Client: How does a nanobody grip a site where greasy side chains sit among charged ones, on short helices and loops? My target is a DUF4224 domain-containing protein from Oxalobacteraceae.

Target: MSDLALSDQEVIDLTHYRRAAEQLRVLKEMGVPATRLHDNTVRVLRMHLIHPATMPAAPAPVRKSARK

Starting nanobody: QVQLVESGGGLVQAGGSLRLACIASGRTSSINIMAWFRQAPGKEREFVAAIFPSGDSTYYGESVKGRFTISRDNAKNTVYLQMNRLKPEDTAVYFCAAIVFTIDSGGKPQRYTFWGQGTQVTVSS

Modelled complex:
Amino acid sequence: MSDLALSDQEVIDLTHYRRAAEQLRVLKEMGVPATRLHDNTVRVLRMHLIHPATMPAAPAPVRKSARK
Amino acid sequence: QVQLVESGGGLVQAGGSLRLACIASGRTSSINIMAWFRQAPGKEREFVAAIFPSGDSTYYGESVKGRFTISRDNAKNTVYLQMNRLKPEDTAVYFCAAIVFTIDSGGKPQRYTFWGQGTQVTVSS
Repeated sequence: MSDLALSDQEVIDLTHYRRAAEQLRVLKEMGVPATRLHDNTVRVLRMHLIHPATMPAAPAPVRKSARK
Repeated sequence: QVQLVESGGGLVQAGGSLRLACIASGRTSSINIMAWFRQAPGKEREFVAAIFPSGDSTYYGESVKGRFTISRDNAKNTVYLQMNRLKPEDTAVYFCAAIVFTIDSGGKPQRYTFWGQGTQVTVSS
């Protein structure tokens, strides 16, 4: 479903490449998990664009305490 | 390089509605995804909703699907979260996030996430 994974065009738009090998390279460097499928397309789940591999903890209160 | 300011939180009765707003400033043309997350006391931060630059591509967490709607007003650089049929379990601090995919000065693809300060939503029974 389009709600779960990017379309092929969206992957092209995100990476600026049509070739799967280049798409995978760009996605890896962006920290975005991706899988090359047997039809030579690249699958990217929308949740992996939204949830970075490392999310900061509650960002505001700790930083303000550290400055005071 | 992107600043986010949330507003619209508050105290509301169960069954009620609230509309959160997130105003983006700085390099807003570089933003690829705007999203809302929430964190309740003693729980992990939870994804709520996201909107992609295409304008019609939205994605929701299962616990809020059908009740919450994310939307964008590009003229105001503002993203909204309309929260309907609120429940006590929706009580949390709600954070706006902006996600940027870009090429850095060394020519390398990068992903950056910018966060707002959070706004408290409290739903009383």

Consultant: It has to cover the nonpolar patches without stranding polar groups away from water. The structures and outcomes here are all computed, with each change judged from a modelled interface rather than measured. Numbering is sequential along each chain, not by an antibody scheme.

Client: What does Y59N do in the binder's CDR2?

Consultant: Predicted binding is about the same. Tyr59 lies against the target's Asp3, Met47 and Ile50, whereas Asn59 keeps only Ile50 in a shifted pose. The ring seems dispensable here, and the starting design stays.

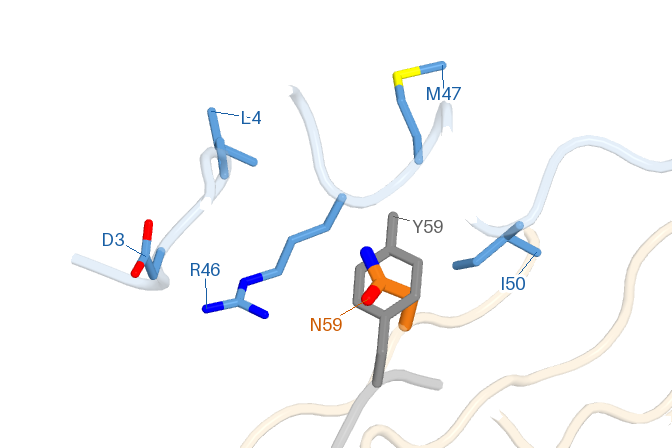
Y59N near target Asp3, Met47 and Ile50, with the old side chain gray, the new one orange and target residues blue. Dashes in these pictures mark polar contacts in a single prediction; the text follows the consensus of the predictions, so the two can differ.

Client: And T58N, next door?

Consultant: It comes out level in the prediction and is not kept. Thr58 only grazes the target's Asp3, and Asn58 has no lasting contact, so little seems at stake.

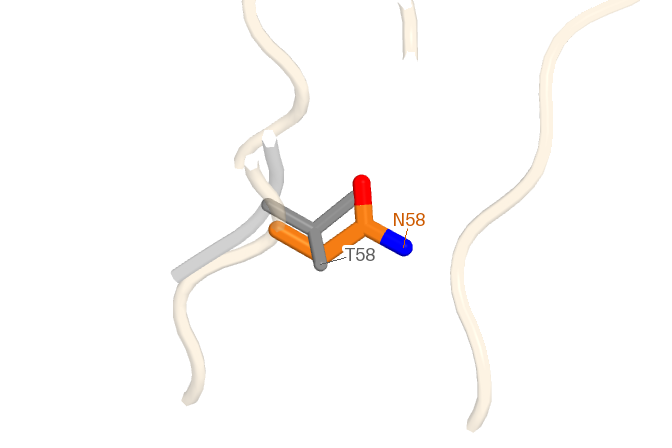
T58N, with no target residue close enough to draw.

Client: What about F52L, also in CDR2?

Consultant: That replacement is predicted to weaken binding. Phe52 rests on the target's Arg46, Leu49 and Ile50, and with leucine the complex cannot be placed reliably. A broad ring probably covers this surface better.

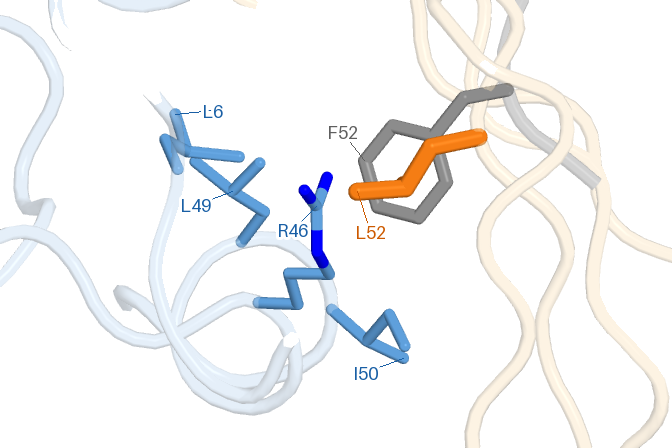
F52L beside target Leu6, Arg46, Leu49 and Ile50.

Client: Suppose the candidate is Y59R?

Consultant: Predicted binding is stronger, making this the best design so far. The pose moves, and Arg59 gives up Tyr59's contact with target Ile50 but hydrogen-bonds to the Asp3 backbone while touching Asp3, Arg46 and Met47. The binder's Phe47 also reaches Met47, and its Ser57 reaches Arg46. These gains may outweigh having two arginines close together.

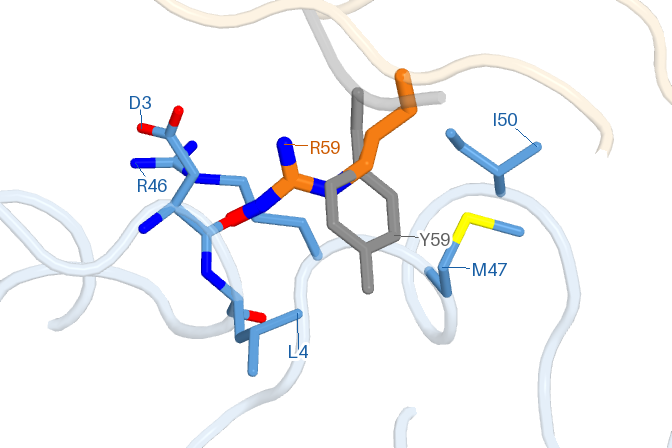
Y59R among target Asp3, Arg46, Met47 and Ile50.

Client: How does I103G fare in CDR3?

Consultant: It is predicted to improve binding and is carried forward. Ile103 brushes the target's His16 and Met30; in a new pose, Gly103 also skims Leu14, Thr15 and Val26. Neighboring Asp104 gains hydrogen bonds to target His16 and Tyr17, so removing the side chain may let the loop settle closer.

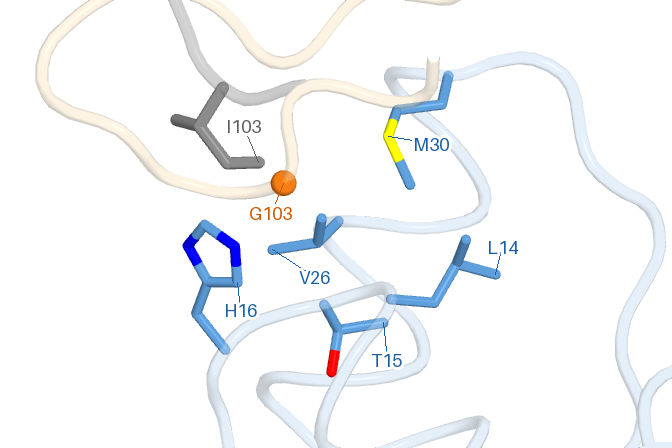
I103G near target Leu14, His16, Val26 and Met30, with the old binder overlaid on the new pose.

Client: What happens with T102Y, in the same loop?

Consultant: Predicted binding is far weaker. Thr102 makes only glancing contact with the target's His16 and Met30, yet tyrosine leaves no dependable pose. Its bulk may disturb the loop's shape.

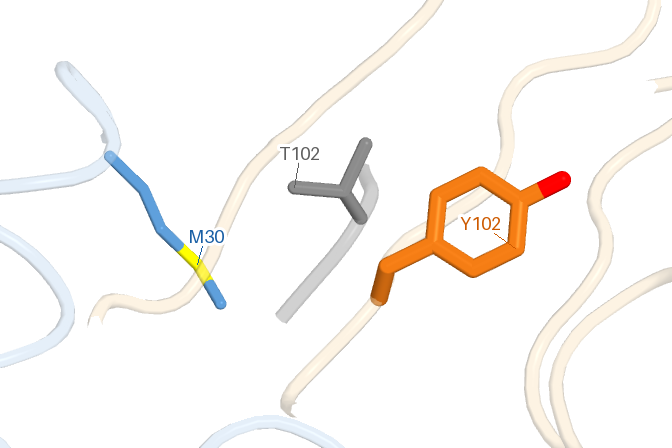
T102Y near target Met30.

Client: Take R59H together with F101N, in CDR3.

Consultant: The pair comes out far behind in the prediction. Arg59, by now against the target's Arg46 and Ile50, gives way to a histidine that hydrogen-bonds to Arg46. Phe101 covers target Leu14, Met30, Val32 and Leu49, while Asn101 merely grazes Leu14, Glu29 and Met30 in an altered pose. Losing that nonpolar cover is a plausible cause, but the two effects cannot be separated.

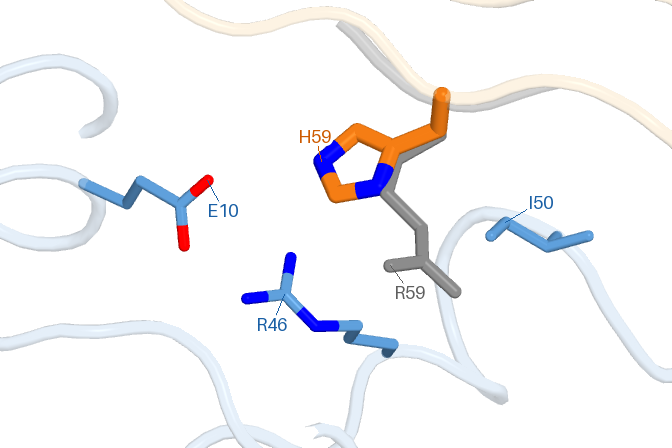
R59H near target Glu10, Arg46 and Ile50, with the old binder overlaid on the new pose.

Client: And G55L with R59W, both in CDR2?

Consultant: Together they are predicted to strengthen binding, giving the new best design so far. Gly55 has no steady partner, but Leu55 lies along the target's helical Gln9, Glu10 and Asp13, perhaps against their carbon stems. Trp59 keeps Arg46 and lets go of Ile50, removing a like-charge pairing. As the pose shifts, the binder's Asn32 gains hydrogen bonds to Asp13, though Asp104 loses its bond to His16. Neither replacement can take sole credit.

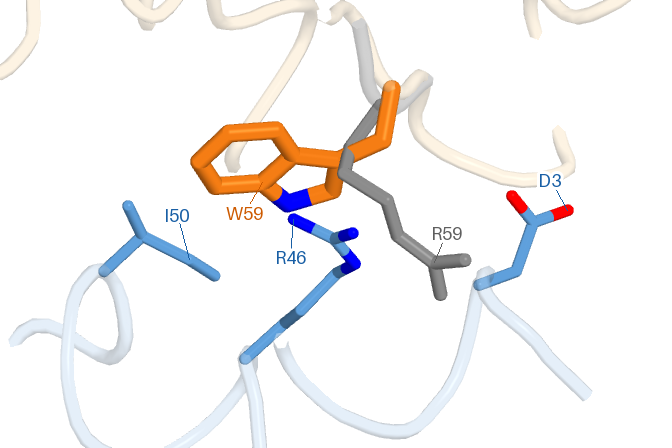
R59W near target Asp3, Arg46 and Ile50, with the old binder overlaid on the new pose.

Client: What does I33Y do in CDR1?

Consultant: It is predicted to impair binding severely. Ile33 lightly touches the target's Leu14 and Leu49, while Tyr33 presses on Leu49 and hydrogen-bonds to its backbone. However, the binder's Asn32 loses a bond to Asp13, and its Phe52 loses contact there too. The larger ring may displace its neighbors.

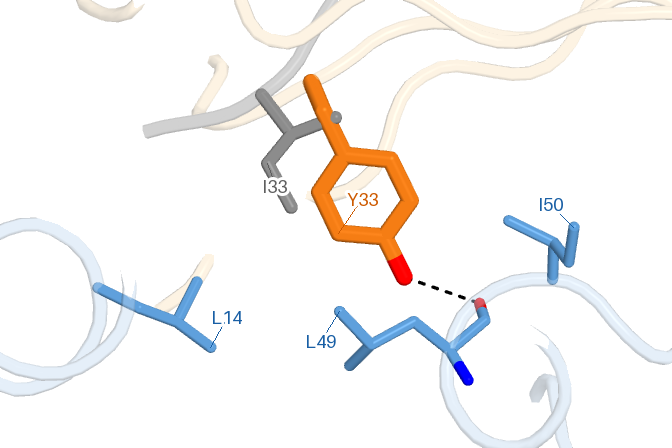
I33Y beside target Leu14, Leu49 and Ile50.

Client: How about R111S in CDR3?

Consultant: That candidate falls far behind in the prediction. Arg111 hydrogen-bonds to the backbone of target His48 and Thr54, whereas Ser111 bonds to the Met30 backbone. Serine presumably lacks the reach to bridge the original pair, and the binder's Asn32 also loses its bonds to Asp13.

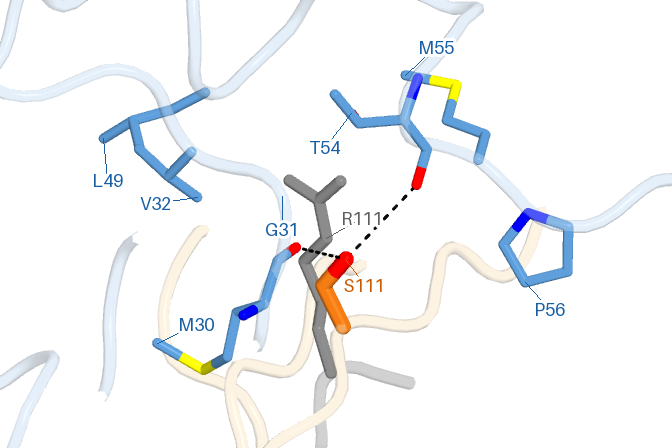
R111S among target Met30, Val32, Leu49 and Thr54.

Client: And N32Y in CDR1?

Consultant: Predicted binding is much weaker. Asn32 hydrogen-bonds to both the side chain and backbone of target Asp13 and touches Leu14. Tyr32 finds no stable contact, the pose changes, and the binder's Phe52 leaves both residues. A compact amide appears to fit where the ring does not.

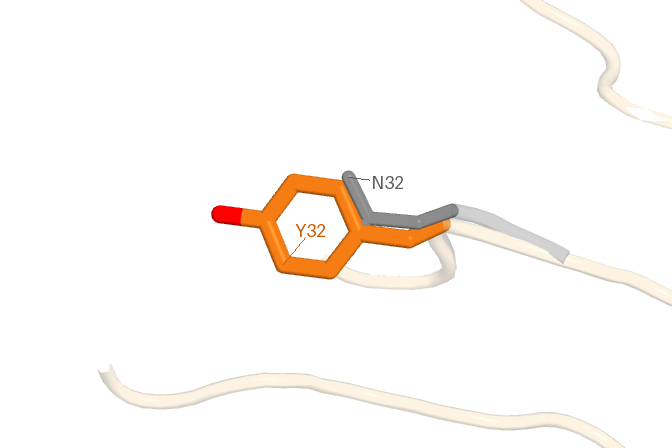
N32Y, with the old binder overlaid on the new pose and no target residue close enough to draw.

Client: What about T102F?

Consultant: It is predicted to weaken binding sharply. Of Thr102's faint contacts with target His16 and Met30, Phe102 keeps only the latter, and the binder's Asp104 comes away from Val26. Both aromatics fare badly here, which points to ring bulk rather than tyrosine's hydroxyl.

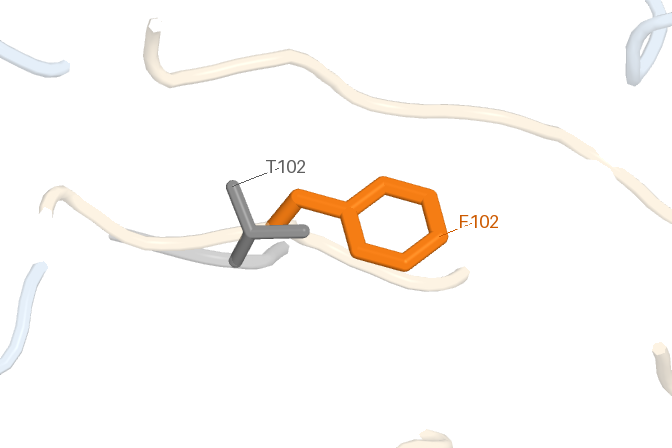
T102F, with no target residue close enough to draw.

Client: Where does R111K land?

Consultant: Far behind in the prediction. Lys111 bonds to the target's Leu49 backbone in place of His48 and Thr54, and the binder's Asn32 again loses its bonds to Asp13. Charge alone seems insufficient; arginine's forked tip can donate hydrogen bonds across a wider span than lysine or serine.

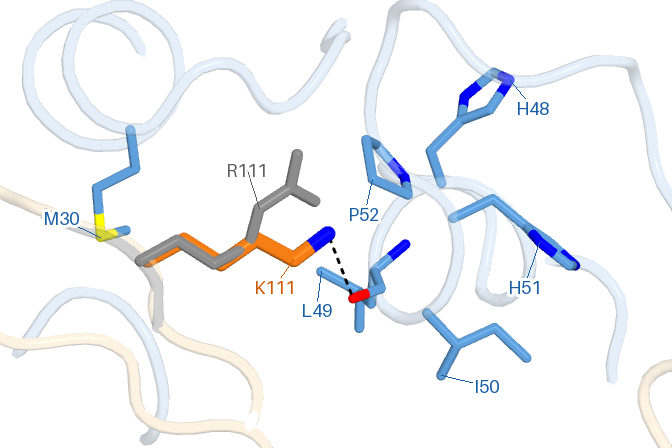
R111K near target Met30, His48 and Leu49, with the old binder overlaid on the new pose.

Client: What does F101L do?

Consultant: It is predicted to impair binding greatly. Leu101 retains only Met30 of the target patch under Phe101, abandoning Leu14, Val32 and Leu49. Being nonpolar is apparently not enough without the ring's breadth, which also fits the earlier candidate containing asparagine here.

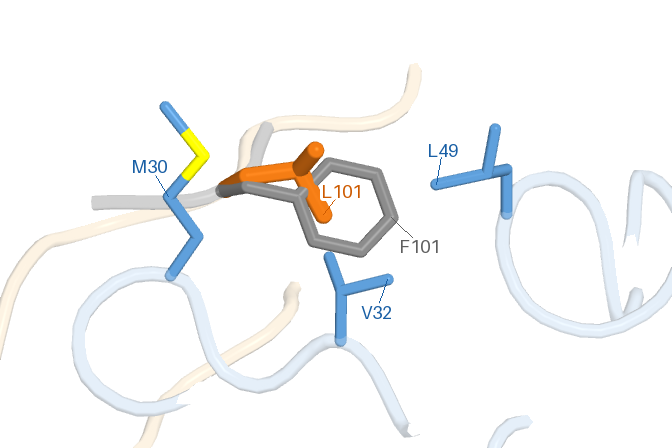
F101L beside target Met30, Val32 and Leu49, with the old binder overlaid on the new pose.

Client: And L55T?

Consultant: Predicted binding is weaker. Thr55 hydrogen-bonds to the target's Glu10 but lacks Leu55's contacts with Gln9 and Asp13, and the binder's Asn32 and Phe52 lose their hold on Asp13. Covering this helix seems worth more than one polar bond.

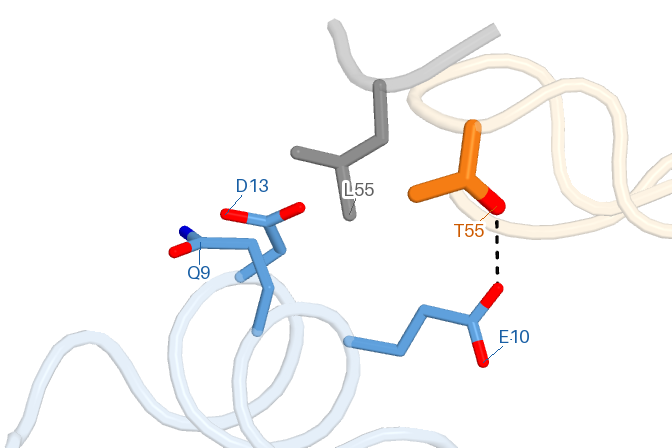
L55T against target Gln9, Glu10 and Asp13.

Client: What about I99L in CDR3?

Consultant: It comes out ahead in the prediction and is kept. Both isomers touch the target's Met55, so the local contacts do not explain the gain. The binder's Arg111 does adjust, reaching Met30 and trading its bond to the His48 backbone for one to Leu49.

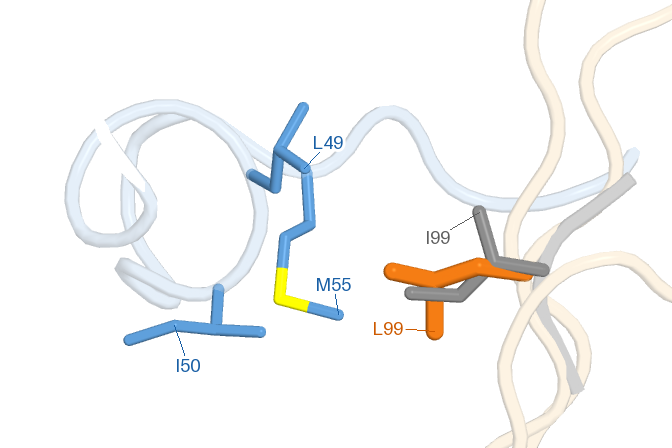
I99L near target Leu49, Ile50 and Met55.

Client: Which design is best overall?

Consultant: The one carrying G55L, Y59W, I99L and I103G. Its modelled interface is confident, and its predicted binding is far stronger than at the start.

Final nanobody: QVQLVESGGGLVQAGGSLRLACIASGRTSSINIMAWFRQAPGKEREFVAAIFPSLDSTWYGESVKGRFTISRDNAKNTVYLQMNRLKPEDTAVYFCAALVFTGDSGGKPQRYTFWGQGTQVTVSS

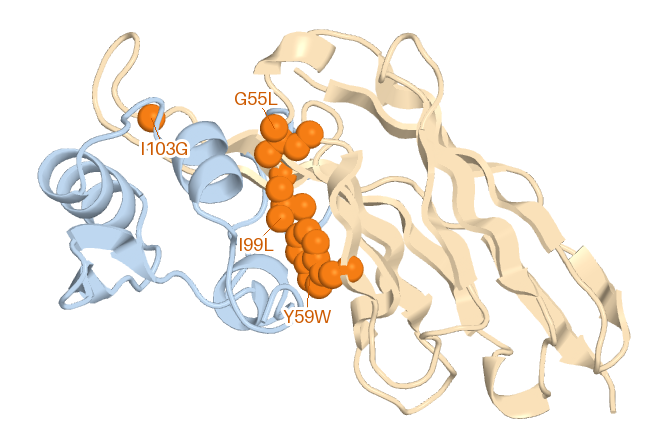
The final complex, target pale blue and binder pale orange, with side chains that differ from the start as orange spheres.

Client: So what does this target want from a binder?

Consultant: The predictions favor broad nonpolar cover with well-placed polar bonds around it. They favor the binder's Phe101 over target Leu14, Met30, Val32 and Leu49, and its Phe52 and Leu55 along the helix bearing Glu10 and Asp13. They also favor Asn32's amide at target Asp13, Arg111 reaching the target backbone, and leucine at 99 against Met55. Glycine at 103 seems to help Asp104, which meets target Tyr17 and Arg25. The binder's framework Phe37, Phe47 and Trp115 cover Ile50 and Met55 between them, though no replacement tests them.

Binder positions 58 and 59 look more tolerant. The predictions disfavor the aromatic rings tried at 32, 33 and 102, smaller side chains at 52, 55 and 101, and serine or lysine at 111, even when the replacement brings a hydrogen bond of its own.